# Nanobody substitutions against a GGDEF domain-containing protein from Nitrobacteraceae

Target sequence, possibly a single domain of the protein: MNDLHTWLSQQHHGLRTFRTFQQKLETLGRDDPAQRGLCRLLSGLVGSYVEAFDEAPLPVEVADGAYHRLLTLVASIDLNADADRRIADINRVAESRLWQ

Starting nanobody: QVQLVESGGGLVQAGGSLRLSCAASGFTVSKYHMAWFRRAPGKEREFVAAITRKFDFPYYTDSVKGRFTISRDHAKNTVSLQMNSLRPEDTAVYYCARVEKRYDGDTYEFYYYWGQGTRVTVSA

Predicted structure:
Amino acid sequence: MNDLHTWLSQQHHGLRTFRTFQQKLETLGRDDPAQRGLCRLLSGLVGSYVEAFDEAPLPVEVADGAYHRLLTLVASIDLNADADRRIADINRVAESRLWQ
Amino acid sequence: QVQLVESGGGLVQAGGSLRLSCAASGFTVSKYHMAWFRRAPGKEREFVAAITRKFDFPYYTDSVKGRFTISRDHAKNTVSLQMNSLRPEDTAVYYCARVEKRYDGDTYEFYYYWGQGTRVTVSA
């Protein structure tokens, strides 16, 4: 997750960054079965945002908010954690929203 | 023919509330990205709130977050803006808009279908 966070922290705030992040999550989940559930859940959250705004004008302030919420969420996740921490991270992702 | 008619504007004291309504005809609001914009005296039209076609995600400009709520009613084919804790700087003509993405080859633009607007005045 540090590598993903570092990559994300260097990107522009547009939808392309979110699409690329989904691709990176898919690769990570494919390569590490222990983290596949969390990667798929996080990819779903990002995917809903991308799908909703693909056909809509995206104000700069809304895009900036979504990017910083994602960056903060990713910083809080430890993909190498034990089961108790992984459950907590899964629940945090499940309760998260990027567009508000 | 696409038409949008706003209503619910008026004069209100600071701290008060108003509910704006946008009645659509000629199309179904659930099939489109819908938005509210406003134009204050001497200013350009600015974004206020929108609700996405897919997933009904509401989003707002920073100055109205927590005070304004956008919603739509599929049965009545309307979009509403609940405005609470109104401030004098919210004084403007409020416009409902239908937003769509239109492609021209490999590029695109967003097209807006505007209503006539409803005036909101917030007195100190």

The site centred on a target loop in which acidic E55 was followed by nonpolar A56, P57 and P59. Flanking helices supplied S48, E51, A52, F53, D54 and V62, with the C-terminal W99 alongside. The starting binder met the helical residues mainly through CDR2, and the loop through all three CDRs and framework residue F47.

All structures here, and every gain, loss or lack of change in binding, were computed rather than measured. Residues are numbered sequentially along each chain, not by an antibody scheme. Each variant was compared with its parent sequence, the best design up to that point.

## F110→L

F110→L in CDR3 was predicted to weaken binding, and the parent sequence was kept. Phenylalanine had lain across target E55, A56 and P57, whereas leucine reached only E55. Binder F55 and F57 also lost touch with target S48. Reduced coverage may have outweighed the new contacts that binder F47 and Y59 made with target P57.

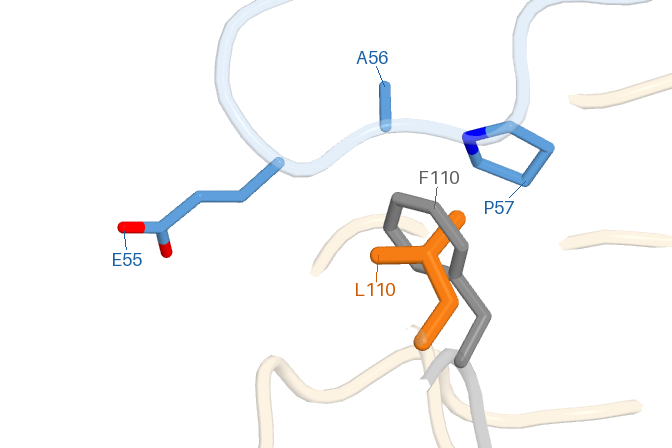
F110→L beside target E55, A56 and P57, with the old side chain in gray, the new one in orange and target residues in blue. Throughout, dashed lines are the polar contacts of just the one model drawn; only those that persist from model to model count as bonds in the text.

## K101→R and F110→W

Together, K101→R and F110→W gave a far poorer predicted binder and were dropped. In the parent sequence, the lysine had hydrogen-bonded to the backbone of target D54, next to the stretch covered by binder F110. The variant could not be placed reliably on the target. Two larger side chains may have crowded this loop, but neither could be blamed individually.

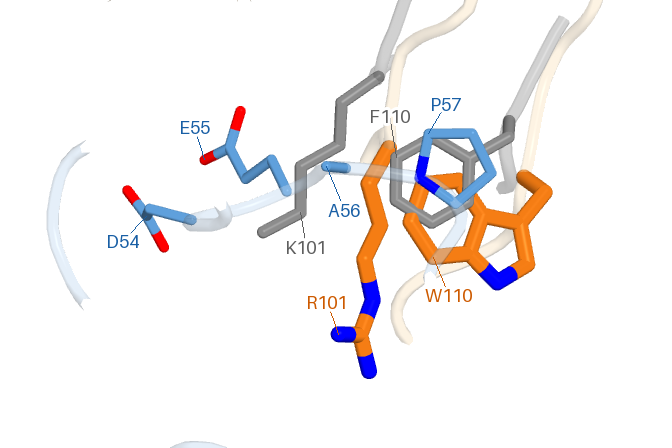
K101→R and F110→W with target D54, E55, A56 and P57.

## P58→Q

P58→Q in CDR2 left predicted binding about the same, so the parent sequence stood. Proline and glutamine both only grazed target W99 and Q100, which may explain the tolerance. Binder F55 lost its contact with target A52 at no evident cost.

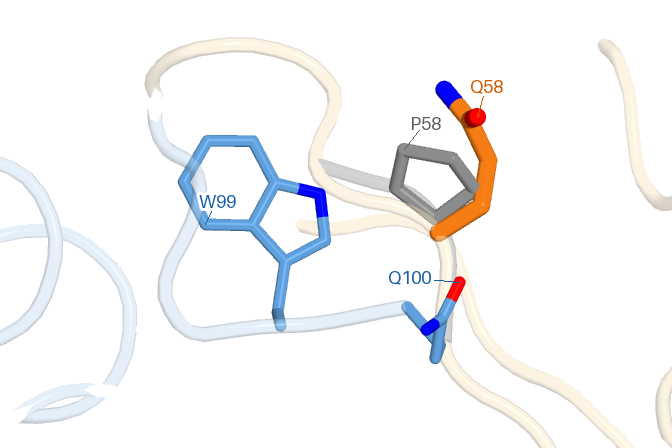
P58→Q near target W99 and Q100.

## Y59→M and V99→Y

The pair Y59→M and V99→Y was predicted to destabilize the complex severely and was not retained. No dependable binding arrangement emerged. Binder Y59 had rested against target F53, P59 and V62 while hydrogen-bonding to the backbone of target P57, which binder V99 also touched. Methionine lacks both the ring and the hydroxyl, and tyrosine needs far more room than valine, so either substitution could have been responsible.

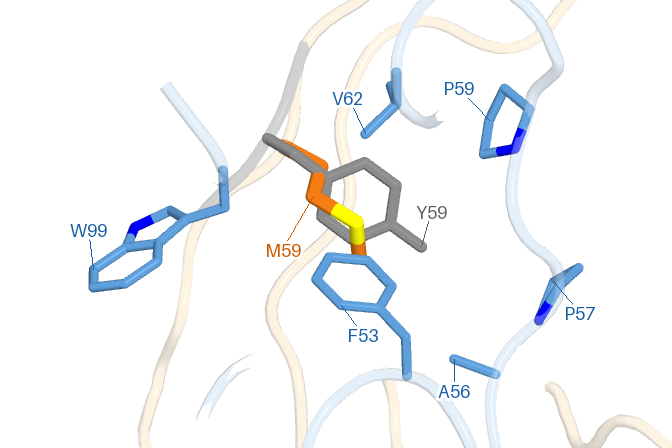
Y59→M, overlaid on the parent's pose, among target F53, P57, P59 and V62.

## H33→P and P58→Q

With H33→P and P58→Q, the nanobody was predicted to bind more tightly, and this variant became the parent sequence. In CDR1, histidine had touched only target A56, while the compact proline ring met both E55 and A56. Binder Q58 now formed a backbone hydrogen bond with target W99. Because P58→Q alone had been neutral, the gain probably came from the new proline or from the two acting together.

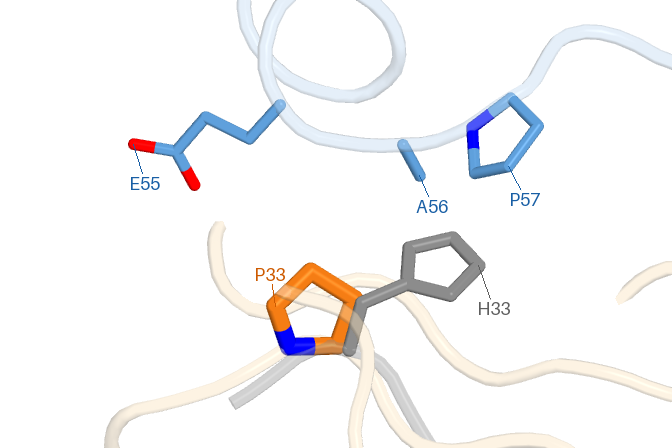
H33→P next to target E55, A56 and P57.

## T52→L and F110→Y

T52→L combined with F110→Y was expected to hurt greatly, and both were discarded. The modelled complex was too uncertain to read contacts from. Binder T52 had sat against target A52 and F53, where a longer leucine may not have fitted. The tyrosine also added a hydroxyl to a ring that had faced nonpolar target A56 and P57.

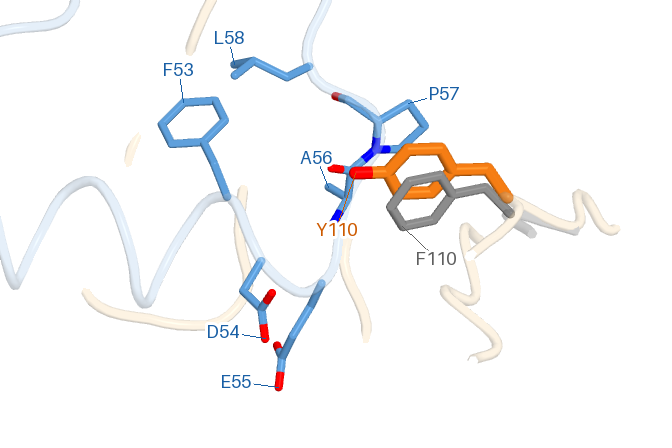
F110→Y, superimposed on the parent's pose, along target F53 through L58.

## K54→R

Predicted binding was essentially unchanged by K54→R, which was not carried forward. In this parent sequence the lysine touched target E51. Arginine formed a salt bridge with that glutamate and also reached target A52. The added contacts did not explain the flat result, although salt bridges exposed to water often contribute little.

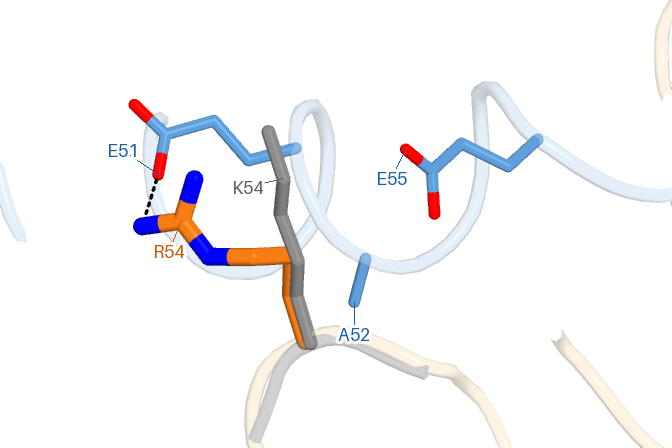
K54→R with target E51, A52 and E55.

## F55→V and F110→L

The variant carrying F55→V and F110→L was a much poorer predicted binder and was set aside. Binder F55 had covered target S48 and E51, and binder F110 the target loop from E55 to P57. Shrinking both at once may have removed too much contact surface, though no trustworthy placement was available to confirm this.

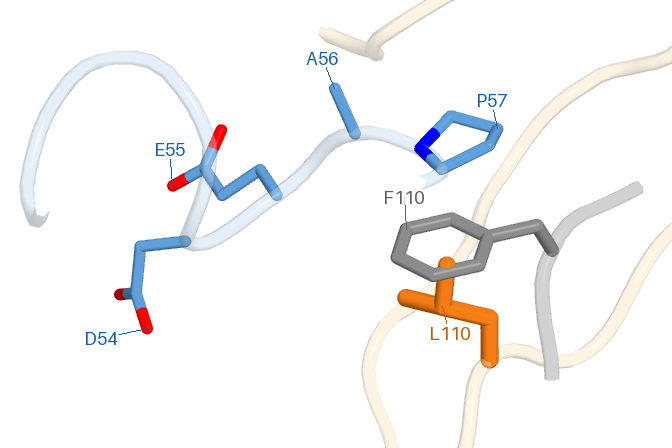
F110→L alongside target D54, E55, A56 and P57.

## F57→Y and F110→H

F57→Y and F110→H were together predicted to stabilize the complex, and both entered the parent sequence. The tyrosine kept its ring against target A52, F53 and W99 but left S48. The histidine retained target E55 and gave up A56 and P57. Meanwhile binder F47 and Y59 settled against target P57, with Y59 leaving target P59, and binder K101 gained contact with target E55. A smaller residue at binder position 110 may have allowed this shift, but the two substitutions were not tested separately.

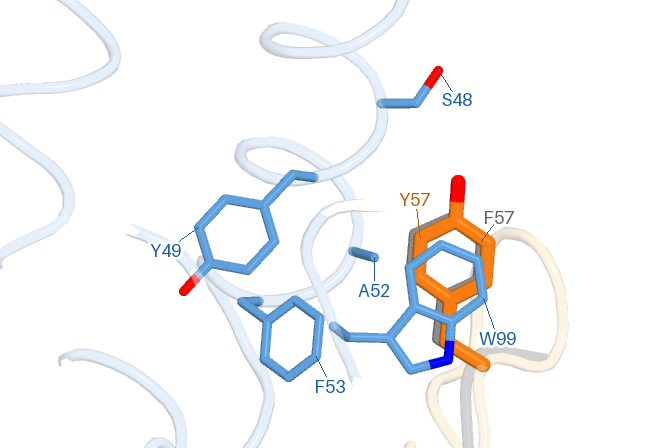
F57→Y among target S48, Y49, A52, F53 and W99.

## Y57→F and H110→W

After Y57→F and H110→W, the nanobody was predicted to bind more weakly, so the parent sequence stayed. Phenylalanine regained target S48 but lost F53, and tryptophan spanned target E55, A56 and P57. Binder F47 and Y59 no longer rested against target P57, and binder P33 lost target E55. The large ring may have won its contacts at its neighbours' expense, although losing the tyrosine hydroxyl could also have mattered.

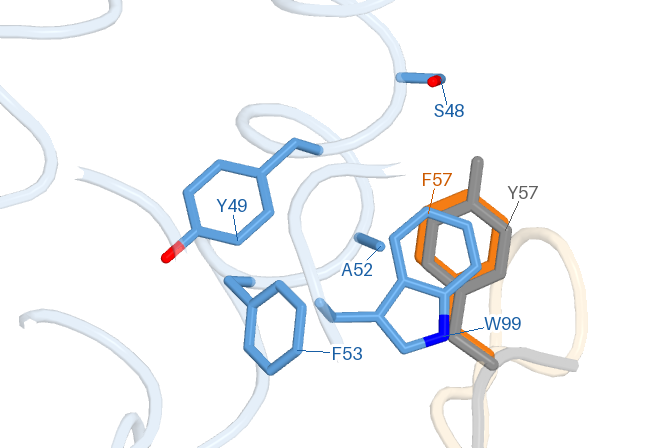
Y57→F with target S48, Y49, A52, F53 and W99.

## P33→M and Q58→I

P33→M with Q58→I was expected to hurt badly, and neither was kept. The variant found no convincing position on the target. The proline had fitted against target E55 and A56, and the glutamine had made the backbone hydrogen bond with target W99. A long, flexible methionine or a β-branched isoleucine could have disturbed the loop shapes behind those contacts.

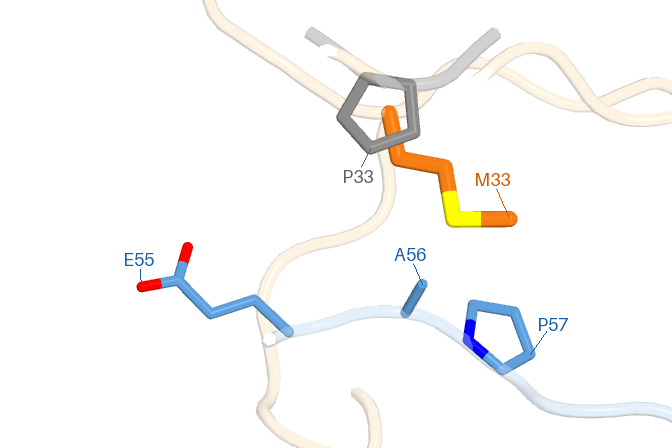
P33→M beside target E55, A56 and P57.

## R53→Y and Q58→I

Introducing R53→Y and Q58→I produced a far poorer predicted binder, leaving the parent sequence in place. Binder R53 had formed a salt bridge with target E55, which uncharged tyrosine cannot reproduce. That loss was a plausible cause, but the variant's contacts could not be established, and Q58→I had also been part of the preceding setback.

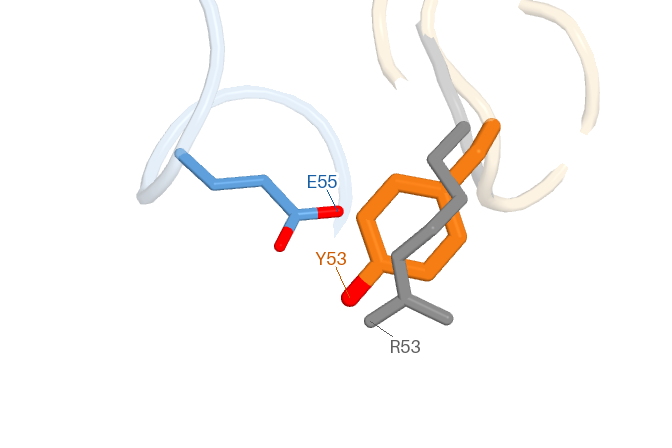
R53→Y, laid over the parent's pose, with target E55.

## T52→L and Y57→F

T52→L plus Y57→F was predicted to destabilize the complex greatly and was rejected. Both original residues had touched target A52 and F53, and no reliable complex was modelled after their replacement. Both variants containing T52→L fared very poorly, suggesting limited room at that position, although each carried another substitution.

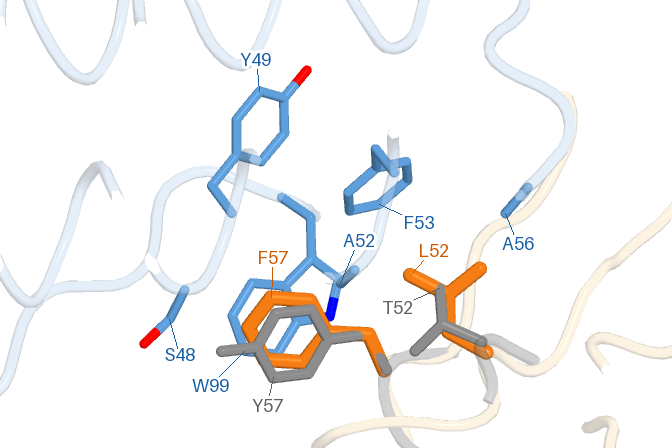
T52→L and Y57→F, overlaid on the parent's pose, near target S48, A52, F53 and W99.

## R53→K and K101→E

The R53→K and K101→E variant was predicted to bind far more weakly and was not adopted. Its position on the target was unresolved. In the parent sequence, binder R53 and K101 had formed salt bridges with target E55 and D54, respectively. Glutamate would probably be repelled by this acidic pair, while lysine at position 53 kept the charge but offered less reach than arginine.

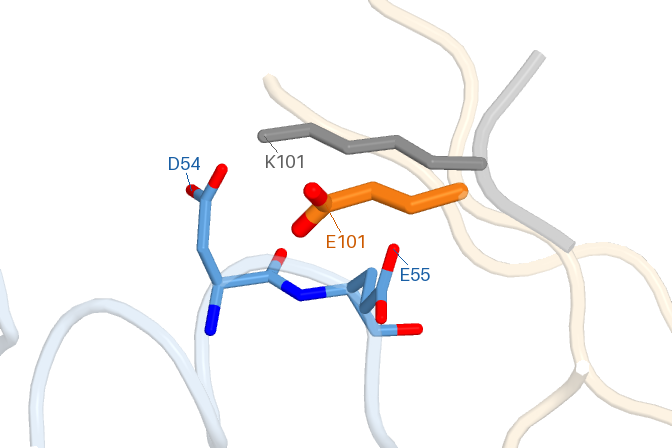
K101→E, superimposed on the parent's pose, beside target D54 and E55.

## H110→L

H110→L made a better predicted binder, which became the parent sequence. Histidine had touched only target E55, whereas leucine also reached the methyl group of A56, a suitable nonpolar partner. Binder Y112 gained contact with target P57, although binder T52 lost target F53 and binder K101 lost its hydrogen bond to the target D54 backbone.

Leucine had been expected to hurt in the starting nanobody. There it replaced phenylalanine rather than histidine, and binder P33, Y57 and Q58 were absent, so its value apparently depended on context.

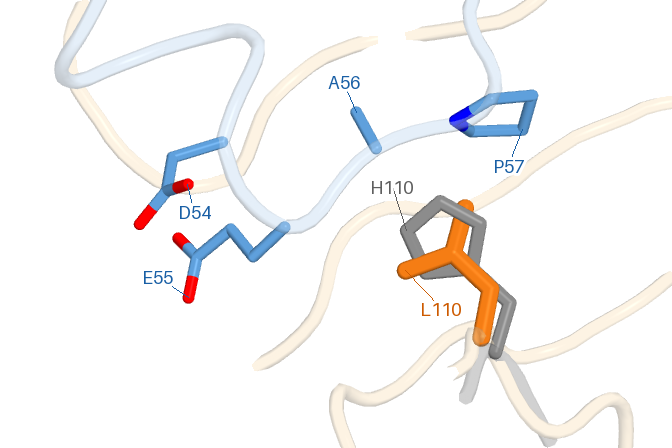
H110→L with target D54, E55, A56 and P57.

## Q58→P and L110→W

Q58→P and L110→W were jointly expected to hurt a great deal and were not retained. Either residue at binder position 58 merely brushed target W99 and Q100. Tryptophan extended the leucine's coverage to target P57, and some earlier contacts returned, including the hydrogen bond from binder K101. However, binder F47, R53 and K101 lost close packing with target P57, E55 and D54, respectively. The bulky ring may again have displaced its neighbours, though an effect of the proline could not be excluded.

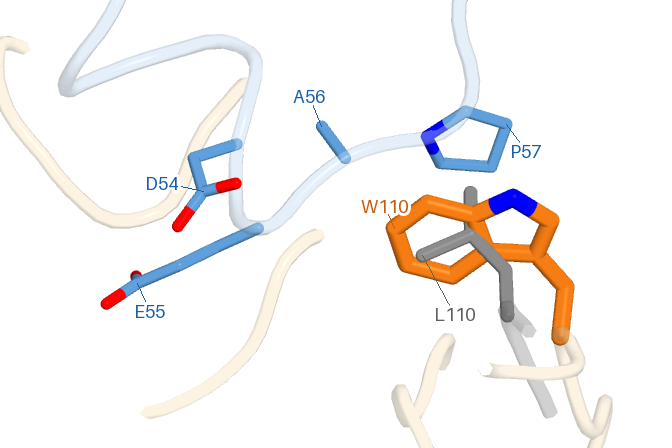
L110→W next to target D54, E55, A56 and P57.

## The design with H33→P, F57→Y, P58→Q and F110→L

The best sequence overall: QVQLVESGGGLVQAGGSLRLSCAASGFTVSKYPMAWFRRAPGKEREFVAAITRKFDYQYYTDSVKGRFTISRDHAKNTVSLQMNSLRPEDTAVYYCARVEKRYDGDTYELYYYWGQGTRVTVSA

This nanobody was predicted to bind far more tightly than the starting one, and its interface was modelled with moderate confidence.

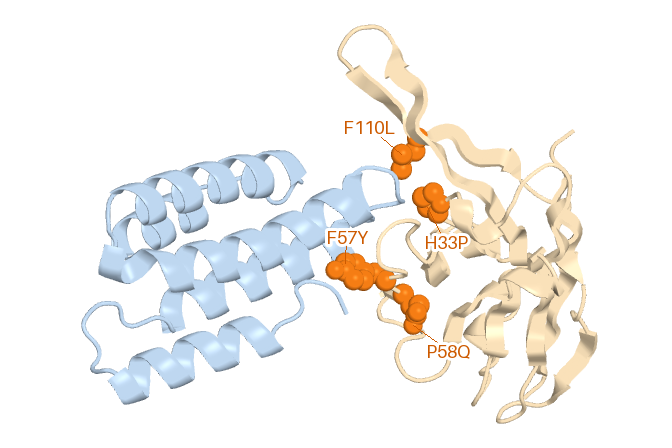
The whole final complex, with the target in pale blue, the binder in pale orange and side chains that differ from the start as orange spheres.

## What this target wants from a binder

The predictions favored positive charge opposite target D54 and E55, supplied by binder K101 and R53. They also favored aromatic rings over the nonpolar surface: binder Y57 on target A52 and W99, binder F47 on target P57 and P59, and binder Y59 on target F53, P57 and V62, with a hydrogen bond to the P57 backbone.

Around target E55, A56 and P57, the preferred combination was modestly sized and nonpolar, with binder P33, V99 and L110 apparently leaving room for Y112 and the other rings. The best design also kept the small T52 against target A52 and the aromatic F55 against target S48. Binder position 54 accepted lysine or arginine, and position 58, changed alone, accepted proline or glutamine.

The predictions argued against tryptophan at binder position 110, leucine at 52, isoleucine at 58, and the loss of Y59 or of either positive charge facing the acidic pair. These cautions all came from paired substitutions, so each one's individual share remained uncertain.